Side-chain substitutions in an antibody Fv against a Salmonella GIY-YIG nuclease family protein

A phenylalanine just past the end of a helix is the landmark of this site, touched by both antibody chains in the starting model. It belongs to the target, a GIY-YIG nuclease family protein from Salmonella enterica. Every structure and outcome here is computed, and none comes from measurement.

Target sequence: MGLINELVYIIFMVMNVRFARTTGEKTYFNYIILCGGIIKIGRTANVNARLSELSFRLGIGCTLYSLFSYPSRQIACIAEKKAHEILKPYQTLPFNLKFGGSSEFFNVEPSIALSALAFTGGDIIYQHY

Starting Fv: VH: QVQLVQSGGGVVQPGRSLKLSCLASGYTFSDYSMNWVKQRPGRGLEWIGRILHSDSIIHYNQDFKDRFTISRDKSKNTLYLQMNSLRPEDTAVYYCARNHAQQFADWGQGTLVTVSS VL: DIQMTQSPSTLSASVGDRVTITCKASENIVNLLSWYQQKPGKAPKLLIYGASNLQTGVPSRFSGSGSGTDFTLTISSLQPDDFATYYCGQMRNYLTTFGQGTKVEVK

This is the structural model for those sequences.
Amino acid sequence: MGLINELVYIIFMVMNVRFARTTGEKTYFNYIILCGGIIKIGRTANVNARLSELSFRLGIGCTLYSLFSYPSRQIACIAEKKAHEILKPYQTLPFNLKFGGSSEFFNVEPSIALSALAFTGGDIIYQHY
Amino acid sequence: QVQLVQSGGGVVQPGRSLKLSCLASGYTFSDYSMNWVKQRPGRGLEWIGRILHSDSIIHYNQDFKDRFTISRDKSKNTLYLQMNSLRPEDTAVYYCARNHAQQFADWGQGTLVTVSS
Amino acid sequence: DIQMTQSPSTLSASVGDRVTITCKASENIVNLLSWYQQKPGKAPKLLIYGASNLQTGVPSRFSGSGSGTDFTLTISSLQPDDFATYYCGQMRNYLTTFGQGTKVEVK
Repeated sequence: MGLINELVYIIFMVMNVRFARTTGEKTYFNYIILCGGIIKIGRTANVNARLSELSFRLGIGCTLYSLFSYPSRQIACIAEKKAHEILKPYQTLPFNLKFGGSSEFFNVEPSIALSALAFTGGDIIYQHY
Repeated sequence: QVQLVQSGGGVVQPGRSLKLSCLASGYTFSDYSMNWVKQRPGRGLEWIGRILHSDSIIHYNQDFKDRFTISRDKSKNTLYLQMNSLRPEDTAVYYCARNHAQQFADWGQGTLVTVSS
Repeated sequence: DIQMTQSPSTLSASVGDRVTITCKASENIVNLLSWYQQKPGKAPKLLIYGASNLQTGVPSRFSGSGSGTDFTLTISSLQPDDFATYYCGQMRNYLTTFGQGTKVEVK
């Protein structure tokens, strides 16, 4: 089950790189990433690089839980900001580490994070489970 | 306000092809995913597929993938459904619907397709 | 694929009745479920999204509840305009599936 989801994710990322090369059209993403029982919500153009960076910085394996695709940076930013506002009561410092983006972690069930992000726009294009 | 105006339906013989159109207005067409939905007479709703706001990703219900193709022309604000090798069980009303925040927020009026000898 | 099962298939009711329609998913869909109303000869109309959120312009007598696999649409006091067929639809993954529908008709 987890391996199948990883294959779907890899195929999706290859397709998006090909799309960007052939059309020049930009695609904007918001992610939900699991890191040792807490989650991070953020924007990225490269999910694999972000996963590697977070896993290295935190010293644990991080995994992609959900990925949303948006037609513009503005819509992606609005969705991200609204999700952060909804989840603010659960905000946590990951392993007491301060770094760029350390304020965007939340101690909350991933399904609550999914609900916080899902209803402000964008299309769900990857869902781990 | 959002409008989805459908066209291209009619009566066709089995084995023939038909292309349905859905003309969009009242929103930025290229910013939203679009869906096609089938409804046989007296039956429920059956999802055919979705073309994402990035046209490179199209998801299909496996029951339709071999005969139906979704496309759109962003310059004409028009969504299309190409239906090939039509069968009598393809007789239905076909709806287009705009996807917004994981829901079908706006629907076209429907297009009747009748497949009969 | 995630299967959606509605019950009942048909429901006879009178104006003023409390009406309850259920929808069961074969897998956990969190709250990524919508309810639609369809009248004869018309396109479906979105009523509720995210399992419990009323769409703009929908009367407050409609409400939705549930999460996970079990969901309910309730009409607190049925009005003449509410005789219609109701569908649930899920969008947890990149596929969409609908329940088979519940027809609410005059008793």

Antibody residues are marked HC (heavy chain) or LC (light chain) and numbered sequentially along each chain; residues without a chain label are the target's. At the start, the landmark Phe119 meets HC Ala101, LC Asn31, LC Leu32 and LC Tyr49, while target Asp123 takes hydrogen bonds from HC Ser33 and HC Asn99. Each design is built on and compared with the template, the best design so far.

Design 1. LC Asn31 to Tyr in CDR-L1 and LC Arg92 to Asn in CDR-L3 bring a large predicted loss. In the template, LC Asn31 hydrogen-bonds to Ser115 and lies against Phe119, and LC Arg92 rests on Gln127 and Tyr129. A bulky ring may not fit beside the helix, but the variant has no reliable pose and the two effects cannot be separated.

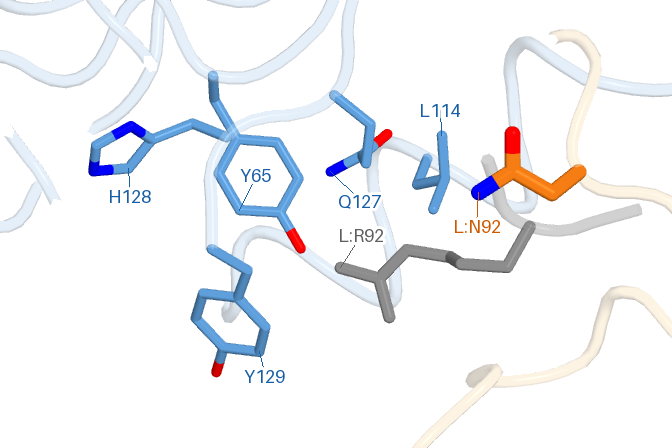
LC Arg92 to Asn overlaid on the template pose, with the old side chain gray, the new one orange, and target residues including Gln127 and Tyr129 blue. Each close-up shows one of several predicted models, with close polar atoms joined by dashes; the text counts only contacts that most of the models share.

Design 2. With LC Arg92 to Ile, predicted affinity increases. The shorter, uncharged side chain keeps the contact with Gln127 and gives up Tyr129. A compact hydrophobic group may suit this spot, though the contacts alone do not explain the gain. This design becomes the template.

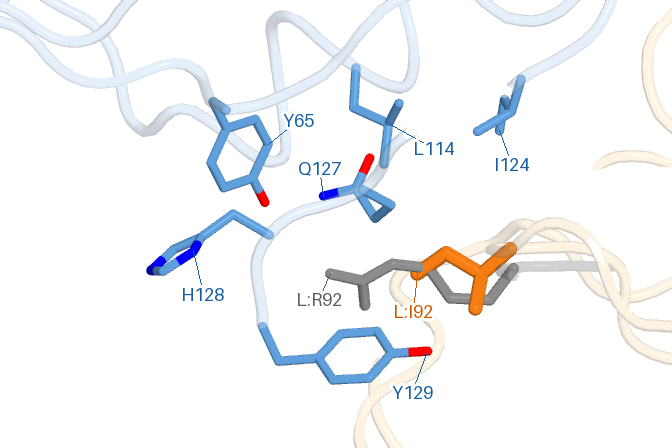
LC Arg92 to Ile beside target Leu114, Gln127 and Tyr129.

Design 3. HC Ser56 to Asp in CDR-H2 leaves the modelled interaction about the same. The serine grazes Asn16 and Ala20, and the aspartate only brushes Ala20 through Thr23 and Glu25, forming no salt bridge with Arg21. HC His53 gains a hydrogen bond to the Ser69 backbone, without evident benefit. The substitution is not kept.

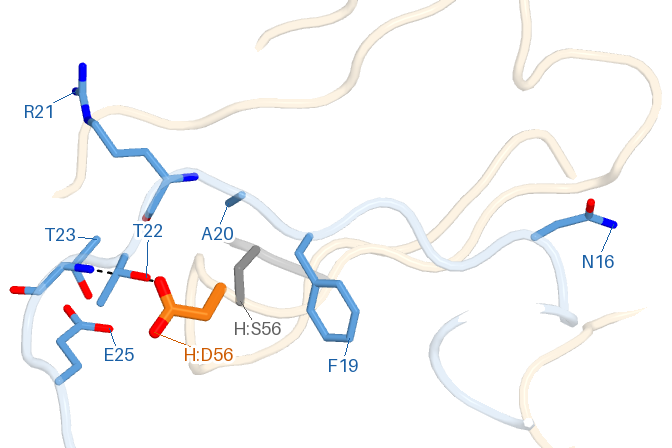
HC Ser56 to Asp near target Asn16, Ala20, Arg21 and Glu25.

Design 4. HC His53 to Lys in CDR-H2, paired with LC Leu32 to Thr in CDR-L1, makes the modelled interaction much weaker. The histidine fits against Thr27, Tyr70 and Pro71 and hydrogen-bonds to Ser69 and the Tyr70 backbone; the leucine covers Leu114 and Phe119. Flexible lysine probably cannot mimic the ring, and threonine offers less hydrophobic surface. Either could explain why the variant cannot be placed with confidence.

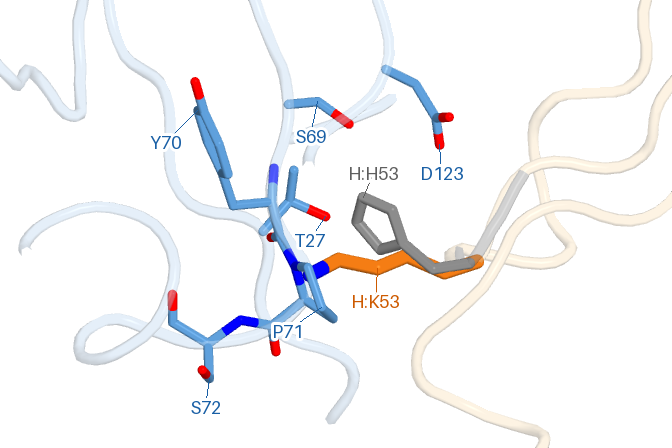
HC His53 to Lys overlaid on the template pose near target Thr27, Ser69, Tyr70 and Pro71.

Design 5. Combining HC Ser33 to Val, HC Ile57 to Leu, LC Val30 to Ile and LC Asn93 to Pro gives a large predicted loss. No dependable pose emerges. Valine lacks the hydroxyl that HC Ser33 offers Asp123 from CDR-H1, and proline is unlikely to keep the bond from LC Asn93 to Tyr129. LC Val30 touches Ser111 and Leu114, while HC Ile57 has no stable partner in this template. The lost hydrogen bonds are plausible causes, but neither is isolated.

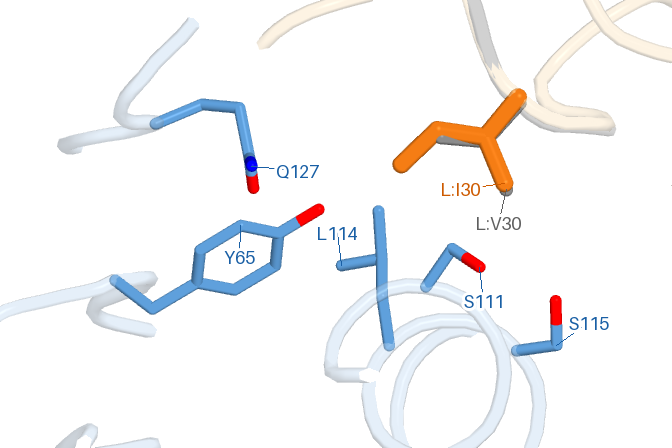
LC Val30 to Ile overlaid on the template pose beside target Ser111, Leu114 and Ser115.

Design 6. The modelled interaction gets stronger with HC Asp55 to Ser in CDR-H2 and LC Met91 to Thr in CDR-L3. HC Asp55 bonds to Glu25 through its backbone but also puts two negative charges close together; neutral serine only skims Glu25. LC position 91 has little contact with Ile124 either way. Relief of repulsion is the likelier explanation, although the pair is tested only together. Both substitutions enter the template.

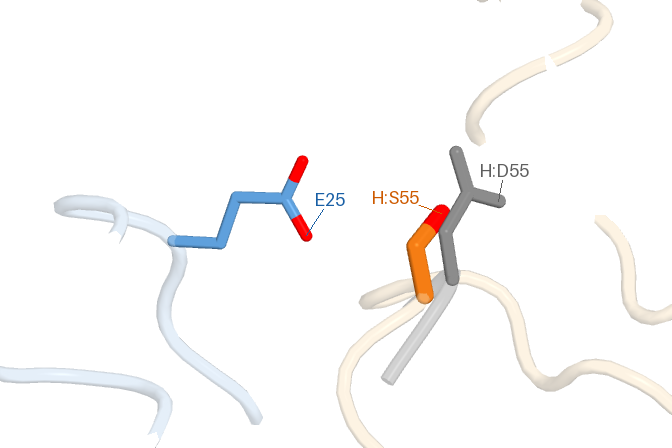
HC Asp55 to Ser next to target Glu25.

Design 7. HC Gln103 to Arg in CDR-H3 with LC Ile92 to Arg leaves predicted affinity essentially level. LC Ile92 now rests on Leu114, and arginine keeps that contact while adding a hydrogen bond to Tyr65. HC position 103 stays at the fringe of Phe119. HC Ala101 picks up Gly121 as HC Gln102 loses its packing against Ala118, so the changes may cancel. The template stands.

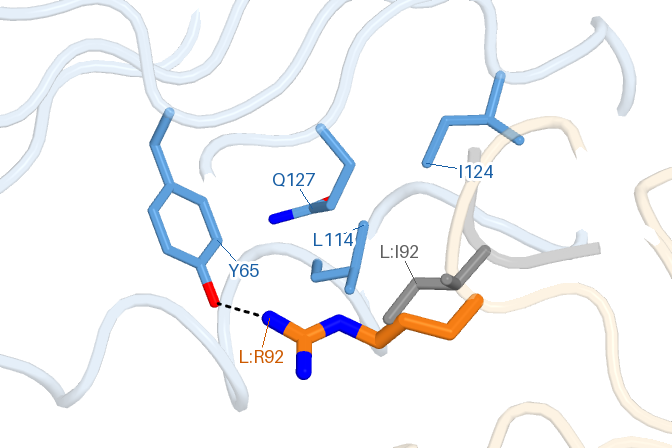
LC Ile92 to Arg among target Tyr65, Leu114 and Gln127.

Design 8. When HC Gln103 to Arg accompanies LC Tyr94 to Pro in CDR-L3, predicted affinity decreases. The arginine again hardly reaches Phe119. The tyrosine lightly touches Ile124 and Ile125, the proline only Ile125, and HC Gln102 again loses packing against Ala118. This time no new contact appears to compensate. Neither substitution is kept.

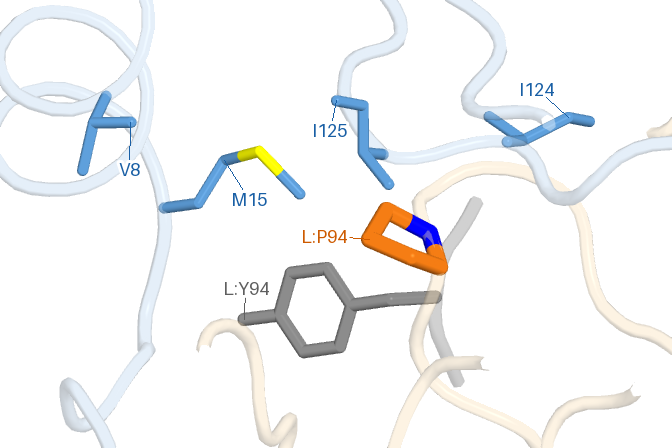
LC Tyr94 to Pro near target Met15, Ile124 and Ile125.

Design 9. HC Gln102 to Arg in CDR-H3 causes a large predicted loss on its own. Glutamine hydrogen-bonds to the backbone of Ala118, Gly122 and Ile124 and nestles against Ala118 and Ile124. Arginine keeps the first two bonds but lets go of Ile124. Bonds from HC Asn99 to Asp123 and HC His53 to Tyr70 also vanish, as does the HC Ala101 contact with Phe119, although CDR-L1 gains contact with Ser115. The longer, charged side chain seems to unseat its neighbours.

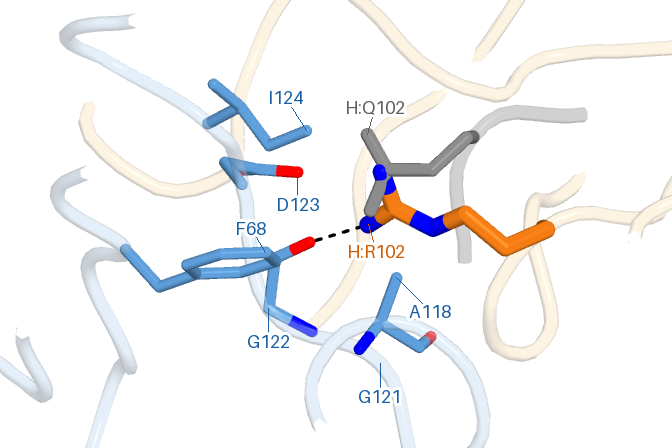
HC Gln102 to Arg among target Ala118, Gly122, Asp123 and Ile124.

Design 10. With HC Ser33 to Gln and HC Leu52 to Arg, the modelled interaction gets far weaker. The serine bonds to Asp123, and the CDR-H2 leucine sits loosely by Ser69, Asp123 and Ile125. Both replacements could in principle bond to a carboxylate, yet no convincing pose forms. There may be too little room for these longer side chains.

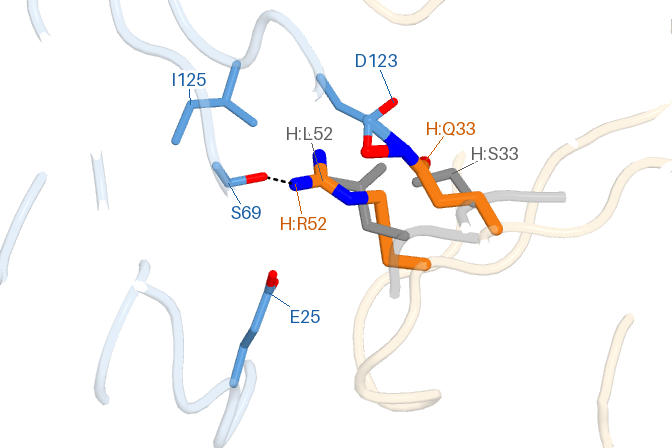
HC Leu52 to Arg and HC Ser33 to Gln near target Ser69, Asp123 and Ile125.

Design 11. Together, HC Gln103 to Arg, LC Thr91 to Met, LC Ile92 to Arg and LC Tyr94 to Pro yield a predicted gain. LC Arg92 retains Leu114, bonds to Tyr65 and stretches along Gln127 and Tyr129. LC Pro94 settles onto hydrophobic Met15, Ile124 and Ile125, where tyrosine makes glancing contact at most. HC Arg103 and LC Met91 remain peripheral; HC Ala101 gains Gly121, and HC Gln102 loses its bond to Ile124. Since subsets bring no gain in designs 7 and 8, the CDR-L3 residues may shape the loop cooperatively. All four pass into the template.

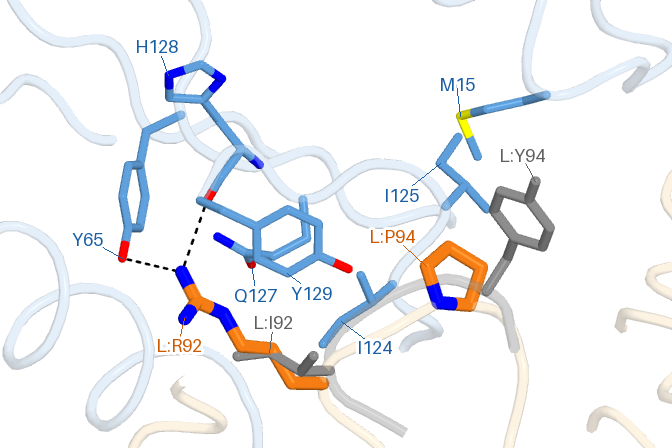
LC Ile92 to Arg and LC Tyr94 to Pro with target Met15, Tyr65, Ile124, Ile125, Gln127 and Tyr129.

Design 12. HC Ser33 to Lys, HC Ser56 to Ala, HC Ala101 to Asp and LC Gly50 to Ala sharply decrease predicted affinity. The pose becomes uncertain. HC Ala101 lies against Phe119 and Gly121, where burying a charge is probably costly, and lysine may be too long to replace serine at Asp123. HC Ser56 and LC Gly50 make only faint contacts, but cannot be ruled out as causes.

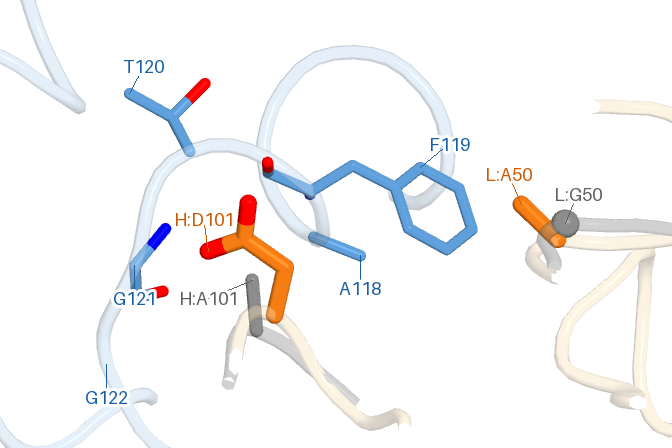
HC Ala101 to Asp and LC Gly50 to Ala overlaid on the template pose around target Phe119 and Gly121.

Design 13. HC His100 to Glu in CDR-H3 makes no appreciable predicted difference. Neither side chain holds a lasting contact with the target, which probably explains the tolerance for a new charge. HC Gln102 regains its bond to Ile124 but loses packing against Ala118. The template keeps histidine.

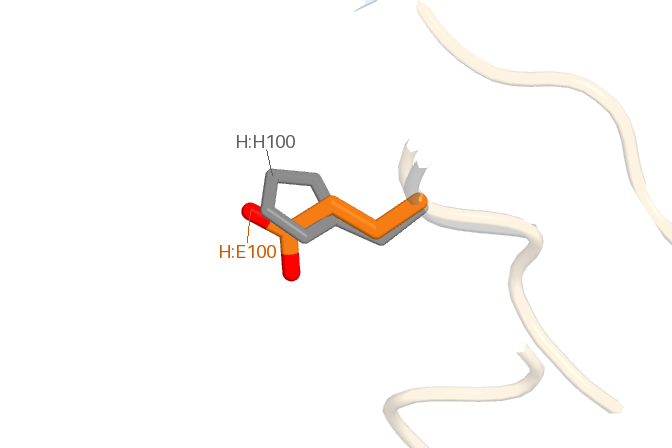
HC His100 to Glu, with no target residue near enough to be drawn.

Design 14. After HC Leu52 to Ile, predicted affinity holds roughly steady. The side chain trades contact with Asp123 for Ile125, hydrogen bonding to Glu25 passes from HC Ser55 to HC Ser56, and HC Gln102 shifts as in design 13. Either aliphatic isomer seems to fit, and leucine stays.

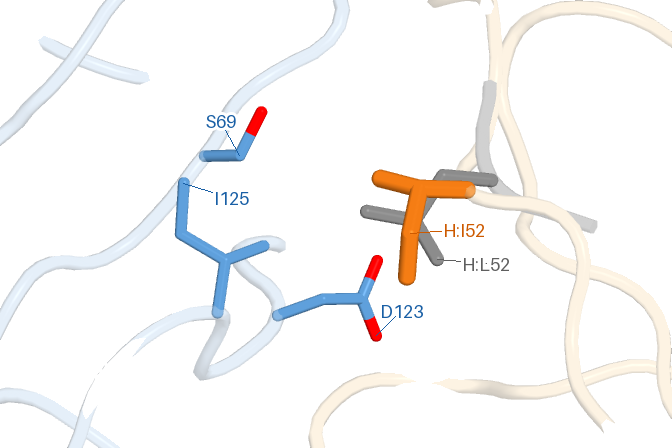
HC Leu52 to Ile beside target Ser69, Asp123 and Ile125.

Design 15. LC Val30 to Ile weakens the modelled interaction. Both residues lie against Ser111 and Leu114 on the target helix, so the contacts do not account for the loss. The extra carbon may crowd an already close fit. Valine is retained.

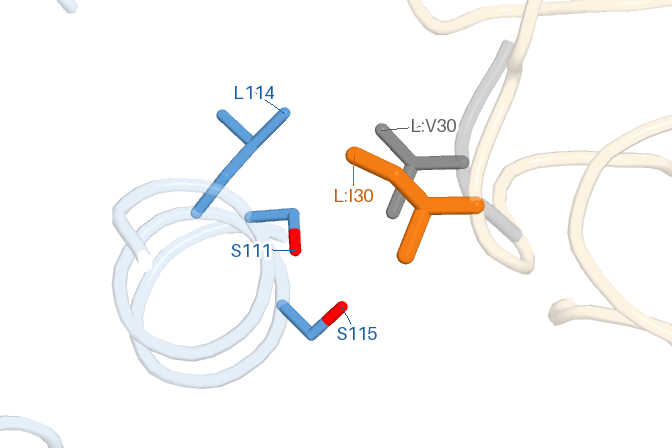
LC Val30 to Ile beside target Ser111, Leu114 and Ser115.

Design 16. For LC Val30 to Pro with LC Tyr49 to Phe in the framework, the result is a predicted loss. Proline leaves Ser111 and scarcely reaches Leu114, while the ring at LC position 49, without its hydroxyl, keeps only marginal contact with Phe119. Either loosening could be responsible, and neither substitution is kept.

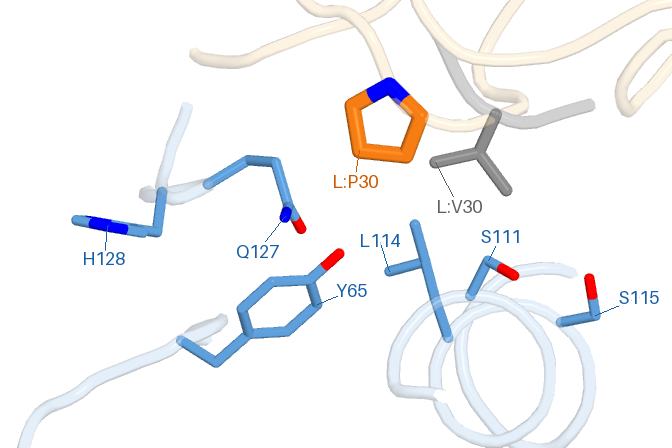
LC Val30 to Pro near target Ser111, Leu114 and Ser115.

Design 17. HC Gln102 to Met makes the modelled interaction much weaker. Methionine keeps Ala118 and Ile124 and adds Phe68 and Phe119, but forfeits the hydrogen bonds to the Ala118 and Gly122 backbone. Packing also lapses between HC His53 and Ser69, HC Ala101 and Gly121, and LC Pro94 and Ile124. With design 9, this suggests that the pocket needs both the size and the polar amide of glutamine.

The best overall is design 11, a large predicted gain over the start. It differs from the starting Fv by HC Asp55 to Ser, HC Gln103 to Arg and LC Tyr94 to Pro.

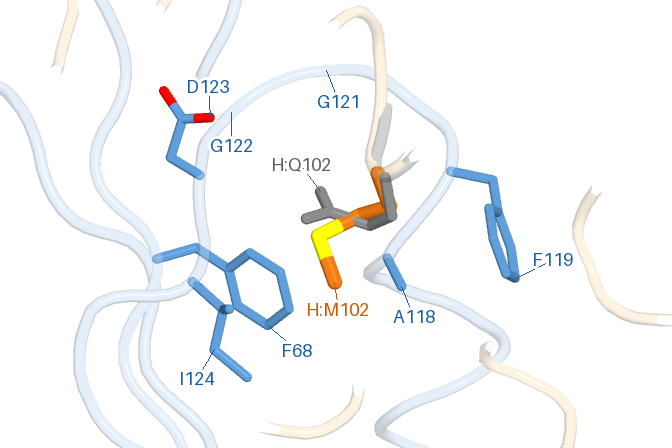
HC Gln102 to Met among target Phe68, Ala118, Phe119, Gly122 and Ile124.

Final Fv: VH: QVQLVQSGGGVVQPGRSLKLSCLASGYTFSDYSMNWVKQRPGRGLEWIGRILHSSSIIHYNQDFKDRFTISRDKSKNTLYLQMNSLRPEDTAVYYCARNHAQRFADWGQGTLVTVSS VL: DIQMTQSPSTLSASVGDRVTITCKASENIVNLLSWYQQKPGKAPKLLIYGASNLQTGVPSRFSGSGSGTDFTLTISSLQPDDFATYYCGQMRNPLTTFGQGTKVEVK

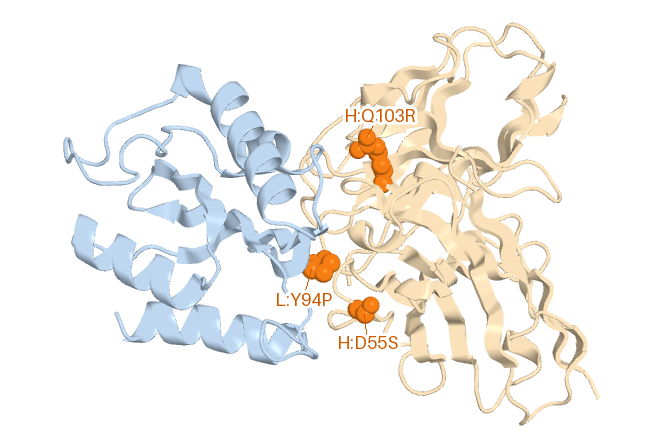
The final complex, with the target pale blue, the Fv pale orange and side chains that differ from the start as orange spheres.

At the centre of this site, the predictions favor HC Gln102, whose neutral amide bonds to the target backbone at Ala118 and Gly122. Evidence from combined substitutions also supports small, polar HC Ser33 at Asp123, the HC His53 ring at Ser69 through Pro71, and small, uncharged HC Ala101 at Phe119. A neutral HC position 55 appears preferable beside Glu25, and HC position 52 accepts leucine or isoleucine.

On the light chain, the predictions favor compact LC Val30 against the helix, with LC Asn31, LC Leu32 and LC Tyr49 left in place. LC Arg92 and LC Pro94 cover Tyr65 and the hydrophobic patch at Ile124 and Ile125, but bring a predicted gain only in the combination that includes LC Met91 and HC Arg103. The models argue against long side chains crowding Asp123, an acid pressed against Phe119, and trading the central backbone hydrogen bonds for more hydrophobic contact.